# Substitutions in an antibody Fv against a CBS domain-containing protein

Target, a CBS domain-containing protein from Muribaculaceae (possibly a single domain of it): MIPTHMDAIHISTARRIMEENEFSVSFLTAAGEIRHIDRAVSLRYDYLTGTRNIKCLFDDRPPNIRRIRDVFIYEINDIEVYI

Starting Fv: VH: QVQLQQSGADLVRPGASVKLSCTASGFTFTSKKIHWVKQRPEQGLEWIGRINIDDGIKKYAPKFQDKATLTADTSSNTAYLQLSSLTSEDTAVYYCGRAMRLDSWGQGTTLTVSS VL: DIVMTQSQKLMSTSVGDRVSITCKASQIVSSLVAWYQQKPGQSPKPLIYLASTRYTGVPDRFTGSGSGTDFTLTINNVQSDDLADYFCLQFKSSTSTFGAGTKLELK

Modelled complex:
């Protein structure tokens, strides 16, 4: 039996998707919650800290900027991510 | 494993409305997108729209913006497609699928609109 | 809207052949393309995602290639079980679109 997720992508593929596209992302917050952003674009990645600024886009309110850690990303475009 | 179970076939009159259902089982439903796809007899696949259950965000193809209404009930893990002002052009099989890449599909619901 | 064009509506082939089914996007979709197989009376079956990645359980005679705007599904050593309709899908946009489909039939 395959453990949990048979069709997952490596973090390197997830990074390429984020750098080339508008994307959806699910990630683990410092508080231990899973958060989902439906539409985002990648702004800046800091390889020294492993953090990424993303611009979260909404139809009905202004965008905001959020900083995330790539290693805490759970899904990109609804595809599970592994390291 | 994720399974999508759709409601049974329906026969309706022109001008009526119908509400089709798609119930997810298996892994997490509330963090997933559910898409709806139309297929007329001997025709290709037409994307109708999608709903993200966890934040309520909906998107529709322009062709279906005034025909379709997407809703969901998180407690029952069920997504709904409501079709209004039915005509013979709405006779089709309707599929639901999950995630941005539609990696799982329901069995389809046949809708027949007949006078 | 991103239009996905499958220029071949019908392709005739023989068991053992290699067949290539094409799909062209009206604008750049990077690698955010998926392929589906559909047999009569059945739901579409996922084959390929991210242009070239096979889903678990899909035979390796199915290969996907391309990026940007031009995409190809290649079936090597066609089997009678492979006779079906094949559809591409772009999922780059929040409003996804399908190609019109290509029917593969036996000569």
């Amino acid at each position: 039996m395959i453990p949990t997720h048979m069709d997952a992508i490596h973090i390197s593929t997830a990074r390429r998707i984020m750098e080339e596209n508008e994307f959806s992302v699910s990630f683990l917050t410092a508080a231990g919650e899973i958060r989902h952003i439906d539409r985002a674009v990648s702004l800046r990645y800091d390889y020294l800290t492993g953090t990424r600024n993303i611009k979260c886009l909404f139809d009905d309110r202004p965008p905001n900027i959020r900083r995330i850690r790539d290693v805490f990303i759970y899904e990109i475009n609804d595809i599970e991510v592994y390291i | 494993q994720v399974q999508l179970q759709q409601s049974g076939a329906d026969l309706v009159r022109p001008g009526a409305s119908v509400k089709l259902s798609c119930t997810a089982s298996g892994f997490t439903f509330t963090s997933k997108k559910i898409h709806w796809v139309k297929q007329r007899p001997e025709q290709g696949l037409e994307w109708i729209g999608r709903i993200n259950i966890d934040d309520g965000i909906k998107k529709y193809a322009p062709k279906f913006q005034d025909k379709a209404t997407l809703t969901a009930d998180t407690s029952s893990n069920t997504a709904y497609l409501q079709l209004s002002s039915l005509t013979s052009e709405d006779t089709a099989v309707y599929y639901c699928g999950r995630a941005m890449r539609l990696d799982s599909w329901g069995q389809g619901t046949t809708l027949t609109v007949s006078s | 809207d991103i239009v996905m064009t499958q220029s071949q509506k019908l392709m005739s082939t023989s068991v053992g052949d290699r067949v290539s089914i094409t799909c062209k996007a009206s604008q750049i979709v990077s690698s955010l393309v998926a392929w589906y197989q559909q047999k009569p009376g059945q739901s579409p079956k996922p084959l390929i995602y991210l242009a070239s990645t096979r889903y678990t359980g899909v035979p390796d005679r199915f290969t996907g290639s391309g990026s940007g705007t031009d995409f190809t599904l290649t079936i090597n050593n066609v089997q009678s079980d492979d006779l079906a309709d094949y559809f591409c899908l772009q999922f780059k946009s929040s409003t996804s679109t399908f190609g019109a489909g290509t029917k593969l039939e036996l000569k």

All structures and outcomes here are computed predictions, and none comes from an experiment. Numbering is sequential along each chain. Antibody residues are marked heavy or light, and unmarked residues belong to the target.

The site is rich in aspartate. Heavy K33 forms salt bridges with D38 and D78, heavy R50 also pairs with D38, and CDR-H3 lies against N77, D78 and I79. The light chain reaches N21, the hydrophobic I17 and I79, and the loop carrying M6 and D7. Each trial is made from, and compared with, the best design so far, called the parent sequence.

## Trial 1: light L32N

Light L32N, in CDR-L1, scores far below the parent sequence. The leucine rests against N21, whereas asparagine only grazes N21 and N77. Hydrogen bonds from heavy K33 to H36 and from light K92 to N21 also disappear. Although N21 is polar, it seems better served here by leucine's shape than by another amide.

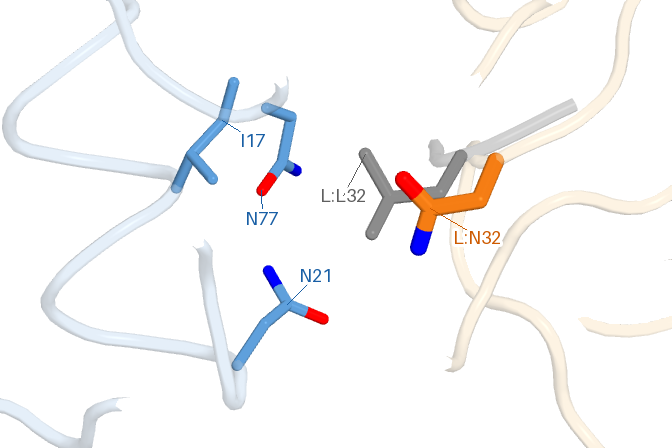
Light L32N near I17, N21 and N77, with the old side chain gray, the new one orange and target residues blue. These views use one predicted model apiece and draw its polar contacts as dashes; the text follows the consensus of the predictions, so the two can differ.

## Trial 2: heavy K33R and M100A

Heavy K33R (CDR-H1) with heavy M100A (CDR-H3) is predicted to bind far worse. Arginine keeps the salt bridge to D78, but trades D38 for E75 and loses the hydrogen bond to H36. Alanine retains the backbone bond to D78 but gives up methionine's contact with N77. The pose shifts, so conserving charge does not conserve geometry here, though either substitution could be responsible.

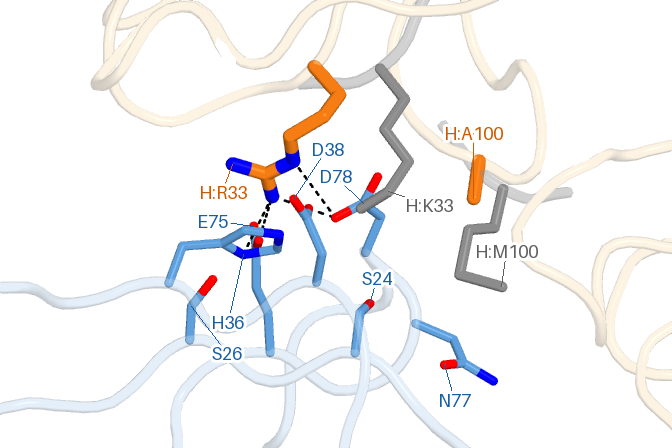
Heavy K33R and M100A with target H36, D38, E75, N77 and D78.

## Trial 3: heavy D54M and I57L

The CDR-H2 pair heavy D54M and I57L is far inferior by the score. Methionine reaches I34, where aspartate has no stable partner, while leucine loses isoleucine's faint contact with D38. Heavy R101 gains a hydrogen bond to the D7 backbone. These contacts do not explain the drop.

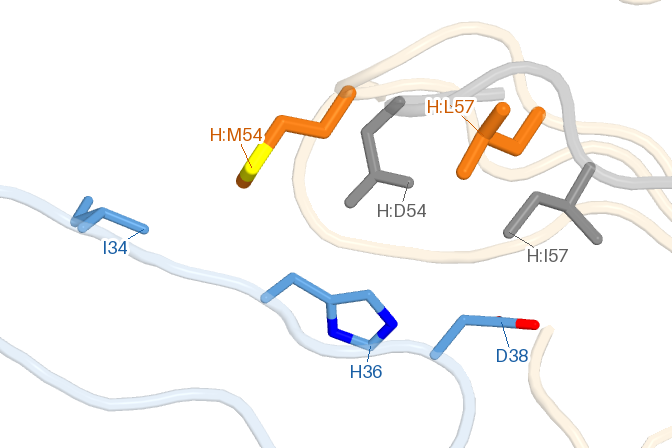
Heavy D54M and I57L with target I34, H36 and D38.

## Trial 4: heavy D55I and light Y55P

Combining heavy D55I (CDR-H2) with light Y55P (CDR-L2) scores far below the parent sequence. The aspartate has no lasting contact and isoleucine merely brushes D38; proline, like tyrosine, hardly reaches D7. Heavy R101 loses its hydrogen bond to the D78 backbone. Proline may strain its loop, but its effect is not isolated.

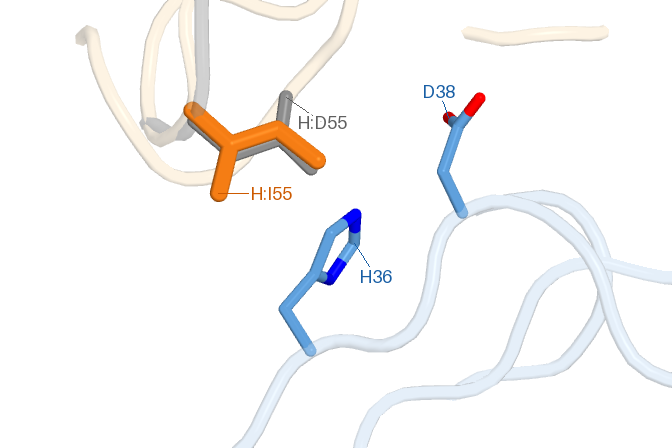
Heavy D55I with target H36 and D38.

## Trial 5: light Y49V

With the framework substitution light Y49V, predicted binding is far worse. Tyrosine lies against both D7 and I79, while valine meets M6 in a shifted pose. New contacts form with H5, but light T56 loses its hydrogen bonds to D7. The large ring probably helps keep this target loop in register.

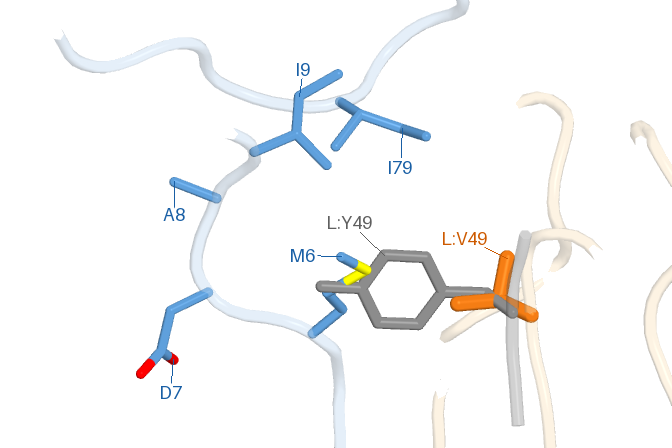
Light Y49V with target M6, D7 and I79.

## Trial 6: light L50P and R54Y

Light L50P and R54Y, both in CDR-L2, score far below the parent sequence. The leucine normally covers I17 and I79, and the arginine just skims D7. The variant cannot be placed reliably, so its contacts are unknown. Proline could remove hydrophobic packing and distort the loop, but tyrosine may contribute too.

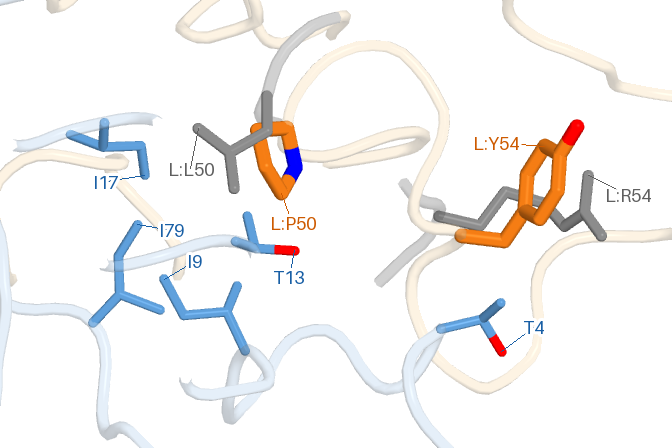
Light L50P and R54Y with target I9, T13, I17 and I79.

## Trial 7: light S30T

Light S30T, in CDR-L1, scores above the parent sequence and is carried forward. Both serine and threonine hydrogen-bond to N21. Threonine's extra methyl group may steady the hydroxyl or improve the local fit, though the unchanged bond does not itself explain the gain.

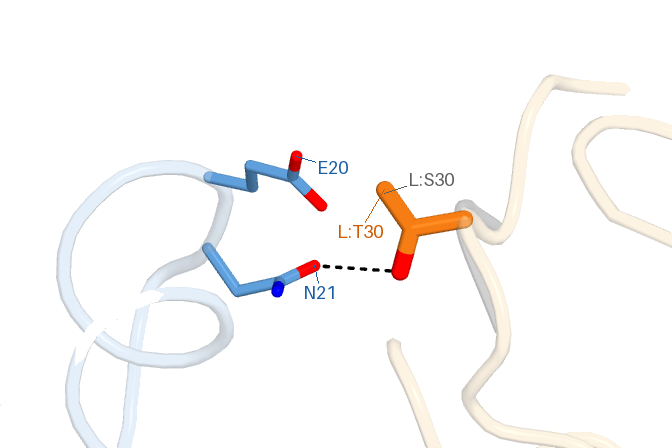
Light S30T with target E20 and N21.

## Trial 8: light R54Y

On its own, light R54Y is predicted to bind far worse. Either side chain only grazes D7, and heavy K32 actually gains contacts with E75 and D78, so the interface offers no clear cause. Losing a positive charge near an acidic site is one possibility. The result suggests that proline need not account for the whole loss in trial 6.

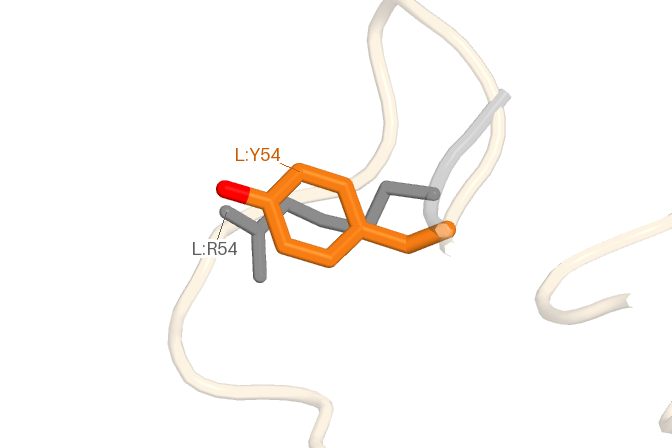
Light R54Y, with no target residue close enough to be drawn.

## Trial 9: heavy S31D and R101M

Heavy S31D (CDR-H1) plus heavy R101M (CDR-H3) is far inferior by the score. In the parent sequence, the serine hydrogen-bonds to D78, while the arginine bonds to the D78 backbone and leans on I79. No dependable pose emerges for the variant. Both substitutions make the binder more negative near D78, which plausibly causes repulsion.

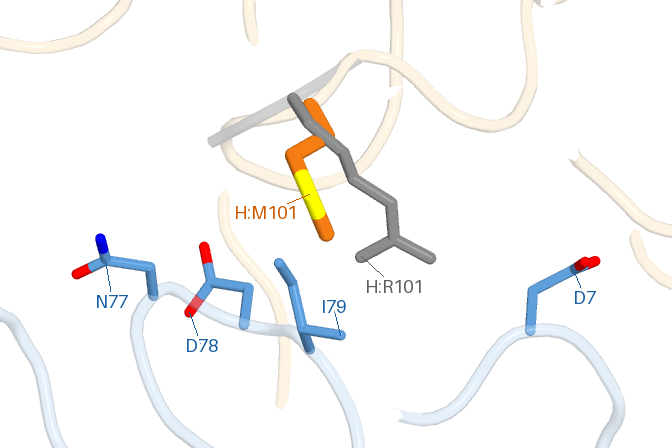
Heavy R101M laid onto the earlier design's pose, with target D7, N77, D78 and I79.

## Trial 10: light K92T

Light K92T, in CDR-L3, scores far below the parent sequence. Lysine hydrogen-bonds to N21, but threonine makes no stable contact, probably for lack of reach. Heavy R101 also loses its bond to the D78 backbone. New interactions from heavy K32, and from light S93 to E22, do not compensate.

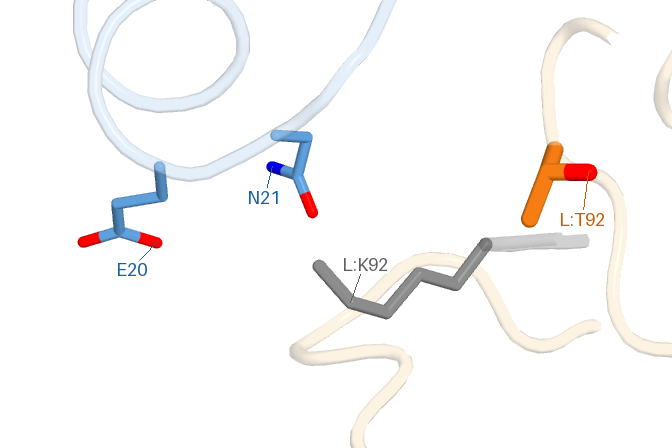
Light K92T with target E20 and N21.

## Trial 11: light L32I

Predicted binding is far worse with light L32I. Packing moves from N21 to I17, and heavy R101 loses its D78 backbone bond, although heavy K32 and N52 gain polar contacts. Isoleucine matches leucine in size but branches closer to the backbone, so shape appears to matter beyond hydrophobicity.

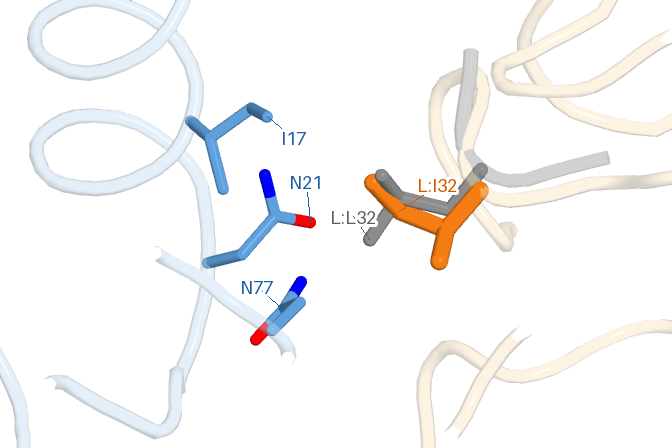
Light L32I with target I17, N21 and N77.

## Trial 12: light Y49L

Light Y49L is inferior to the parent sequence by the score. Leucine keeps tyrosine's contact with I79 but not with D7. Light L50 and F91 add hydrophobic packing, while heavy M100 loses its backbone bond to D78. The penalty is milder than valine's, perhaps because leucine still does part of the ring's job.

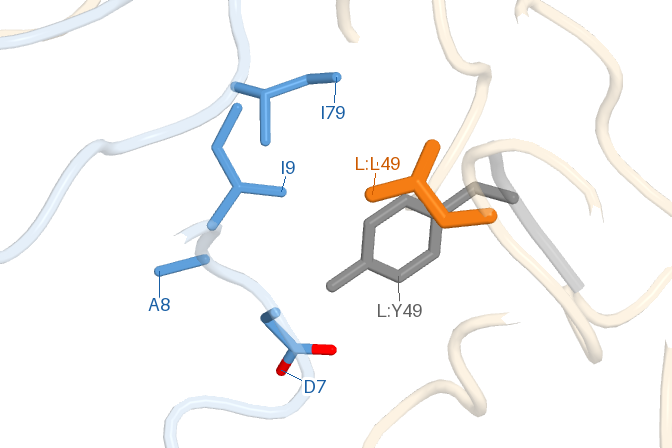
Light Y49L with target D7, A8, I9 and I79.

## Trial 13: heavy K59H and light T56M

Together, heavy K59H (CDR-H2) and light T56M (CDR-L2) score far below the parent sequence. Histidine relieves a like-charge approach to R39, but replaces the salt bridge to target D59 with a hydrogen bond to D38. Methionine touches H5, giving up threonine's packing on M6 and hydrogen bonds to D7. Heavy K33 also loses its bridge to D38. Lost polar pairings on either chain could explain the result.

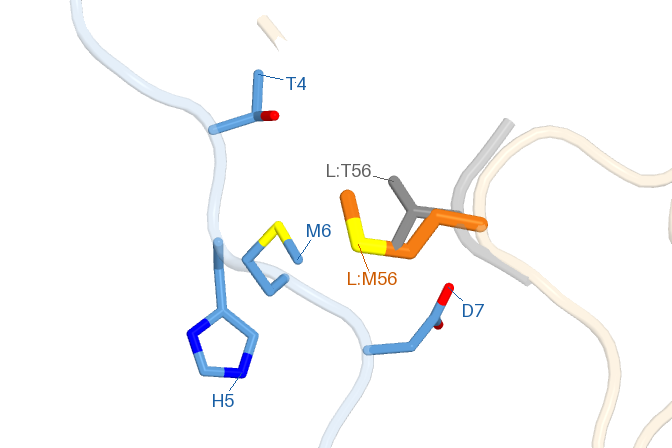
Light T56M with target H5, M6 and D7.

## Trial 14: heavy S31V and I57L

Heavy S31V (CDR-H1) with heavy I57L (CDR-H2) is predicted to bind better, and both join light S30T in the parent sequence. Valine exchanges serine's hydrogen bond to D78 for packing against H36, which heavy K33 now also presses against. Leucine settles onto D38, which isoleucine only brushes.

The closer fit seems to outweigh two further losses: the heavy R101 bond to the D78 backbone and the light Y49 contact with I79. Neither substitution can take the credit alone. In trial 3 the same leucine makes no stable contact, so its role probably depends on context.

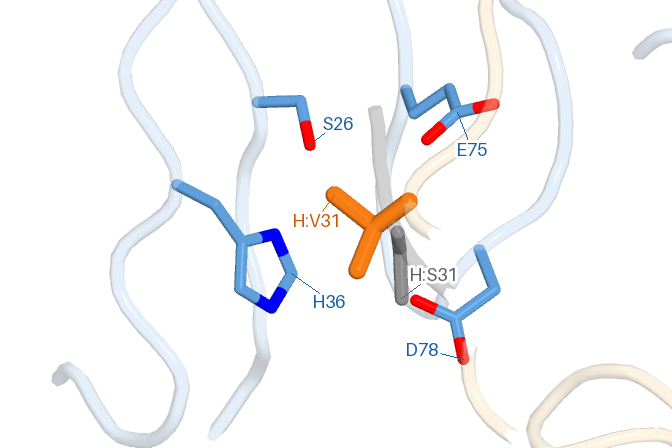
Heavy S31V with target S26, H36, E75 and D78.

## Trial 15: heavy R98K

Heavy R98K, in CDR-H3, scores about level with the parent sequence and is not kept. Arginine has only a glancing contact with D78, and lysine has no persistent one. This peripheral position appears to accept either positive side chain.

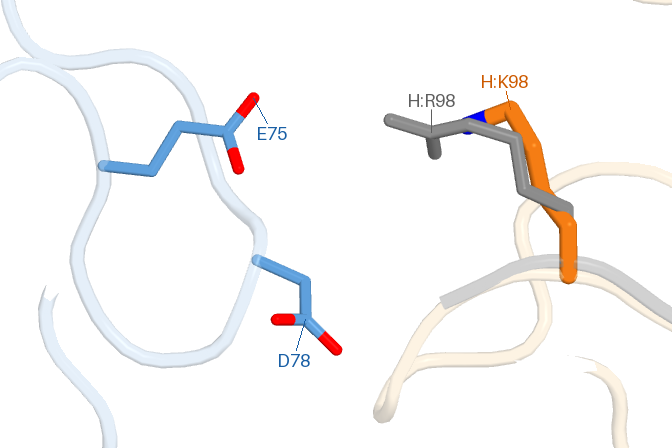
Heavy R98K with target E75 and D78.

## Trial 16: heavy K33E

The charge reversal heavy K33E is far inferior by the score. Lysine bridges D38 and D78 and hydrogen-bonds to H36, whereas the glutamate variant has no reliable placement. A carboxylate between two aspartates would be expected to turn attraction into repulsion.

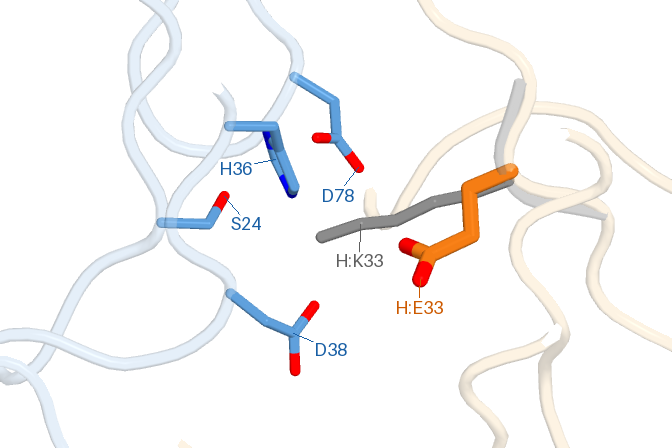
Heavy K33E laid onto the earlier design's pose, with target H36, D38 and D78.

## Trial 17: light L32F

Light L32F scores far below the parent sequence. Phenylalanine keeps the contact with N21 and adds I17, but light T30 stops packing against N21 and light L50 leaves I17. Light Y49 regains I79 and moves its hydrogen bond from the backbone of D7 to that of A8. The ring seems to win its contacts by crowding out its neighbors.

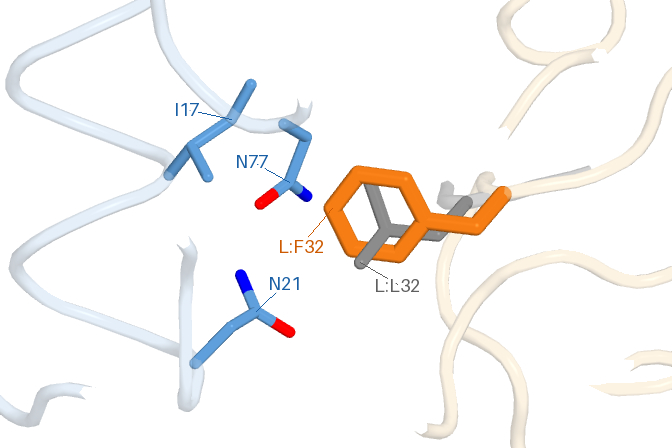
Light L32F with target I17, N21 and N77.

## Trial 18: heavy F29L and R98E

Heavy F29L (CDR-H1) and heavy R98E (CDR-H3) together are predicted to bind far worse. In the parent sequence, the phenylalanine lies against Y74 and the arginine skims D78; the variant's pose is too uncertain to interpret. Since lysine is tolerated at heavy 98, a negative charge near D78 is a reasonable suspect, but so is the missing aromatic ring.

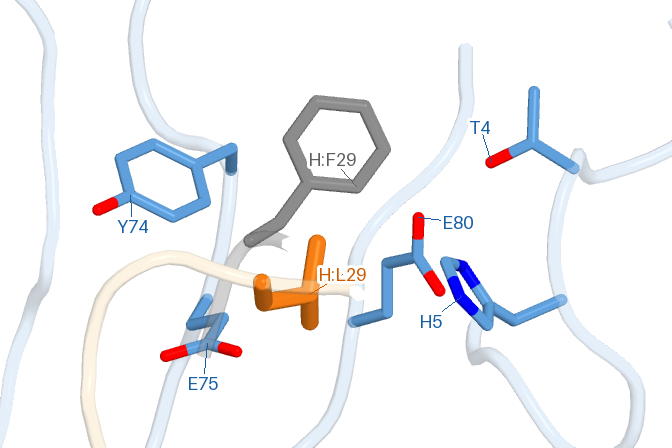
Heavy F29L laid onto the earlier design's pose, with target Y74, E75 and E80.

## The resulting design

The best design comes from trial 14 and carries light S30T, heavy S31V and heavy I57L. It scores far above the starting Fv, and its interface is predicted with confidence.

Final Fv: VH: QVQLQQSGADLVRPGASVKLSCTASGFTFTVKKIHWVKQRPEQGLEWIGRINIDDGLKKYAPKFQDKATLTADTSSNTAYLQLSSLTSEDTAVYYCGRAMRLDSWGQGTTLTVSS VL: DIVMTQSQKLMSTSVGDRVSITCKASQIVTSLVAWYQQKPGQSPKPLIYLASTRYTGVPDRFTGSGSGTDFTLTINNVQSDDLADYFCLQFKSSTSTFGAGTKLELK

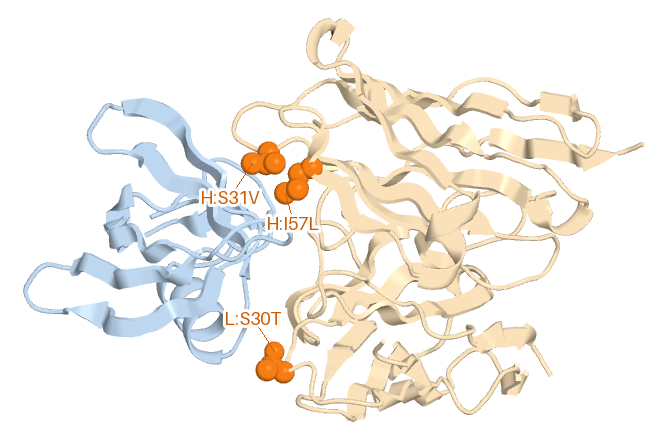
The final complex, with the target pale blue, the binder pale orange and side chains that differ from the start as orange spheres.

## What this target wants from a binder

At D38 and D78, the predictions favor positive charge: lysine at heavy 33 bridging both, and arginine at heavy 50 pairing with D38. Around those bridges they favor nonpolar packing, with heavy V31 on H36 and heavy L57 on D38, supported as a pair. Heavy A99, M100 and R101 cover the stretch from N77 to I79, and heavy F29 meets Y74.

On the light chain, the preferred partners for N21 are threonine at 30 and lysine at 92 for hydrogen bonds, with leucine at 32 for shape. Light L50 supplies a hydrophobic surface for I17 and I79. At D7, the modelled interface uses the aromatic light Y49 and the small, hydrogen-bonding light T56.

The predictions argue against acidic residues facing the aspartates, smaller aliphatic residues at light 49, and polar, beta-branched or aromatic replacements at light 32. Both variants with proline in CDR-L2 fare badly, though each carries a second substitution. Light R54 is worth keeping despite its slight contact, and a new contact is no guarantee of better predicted binding, especially when it displaces an existing one.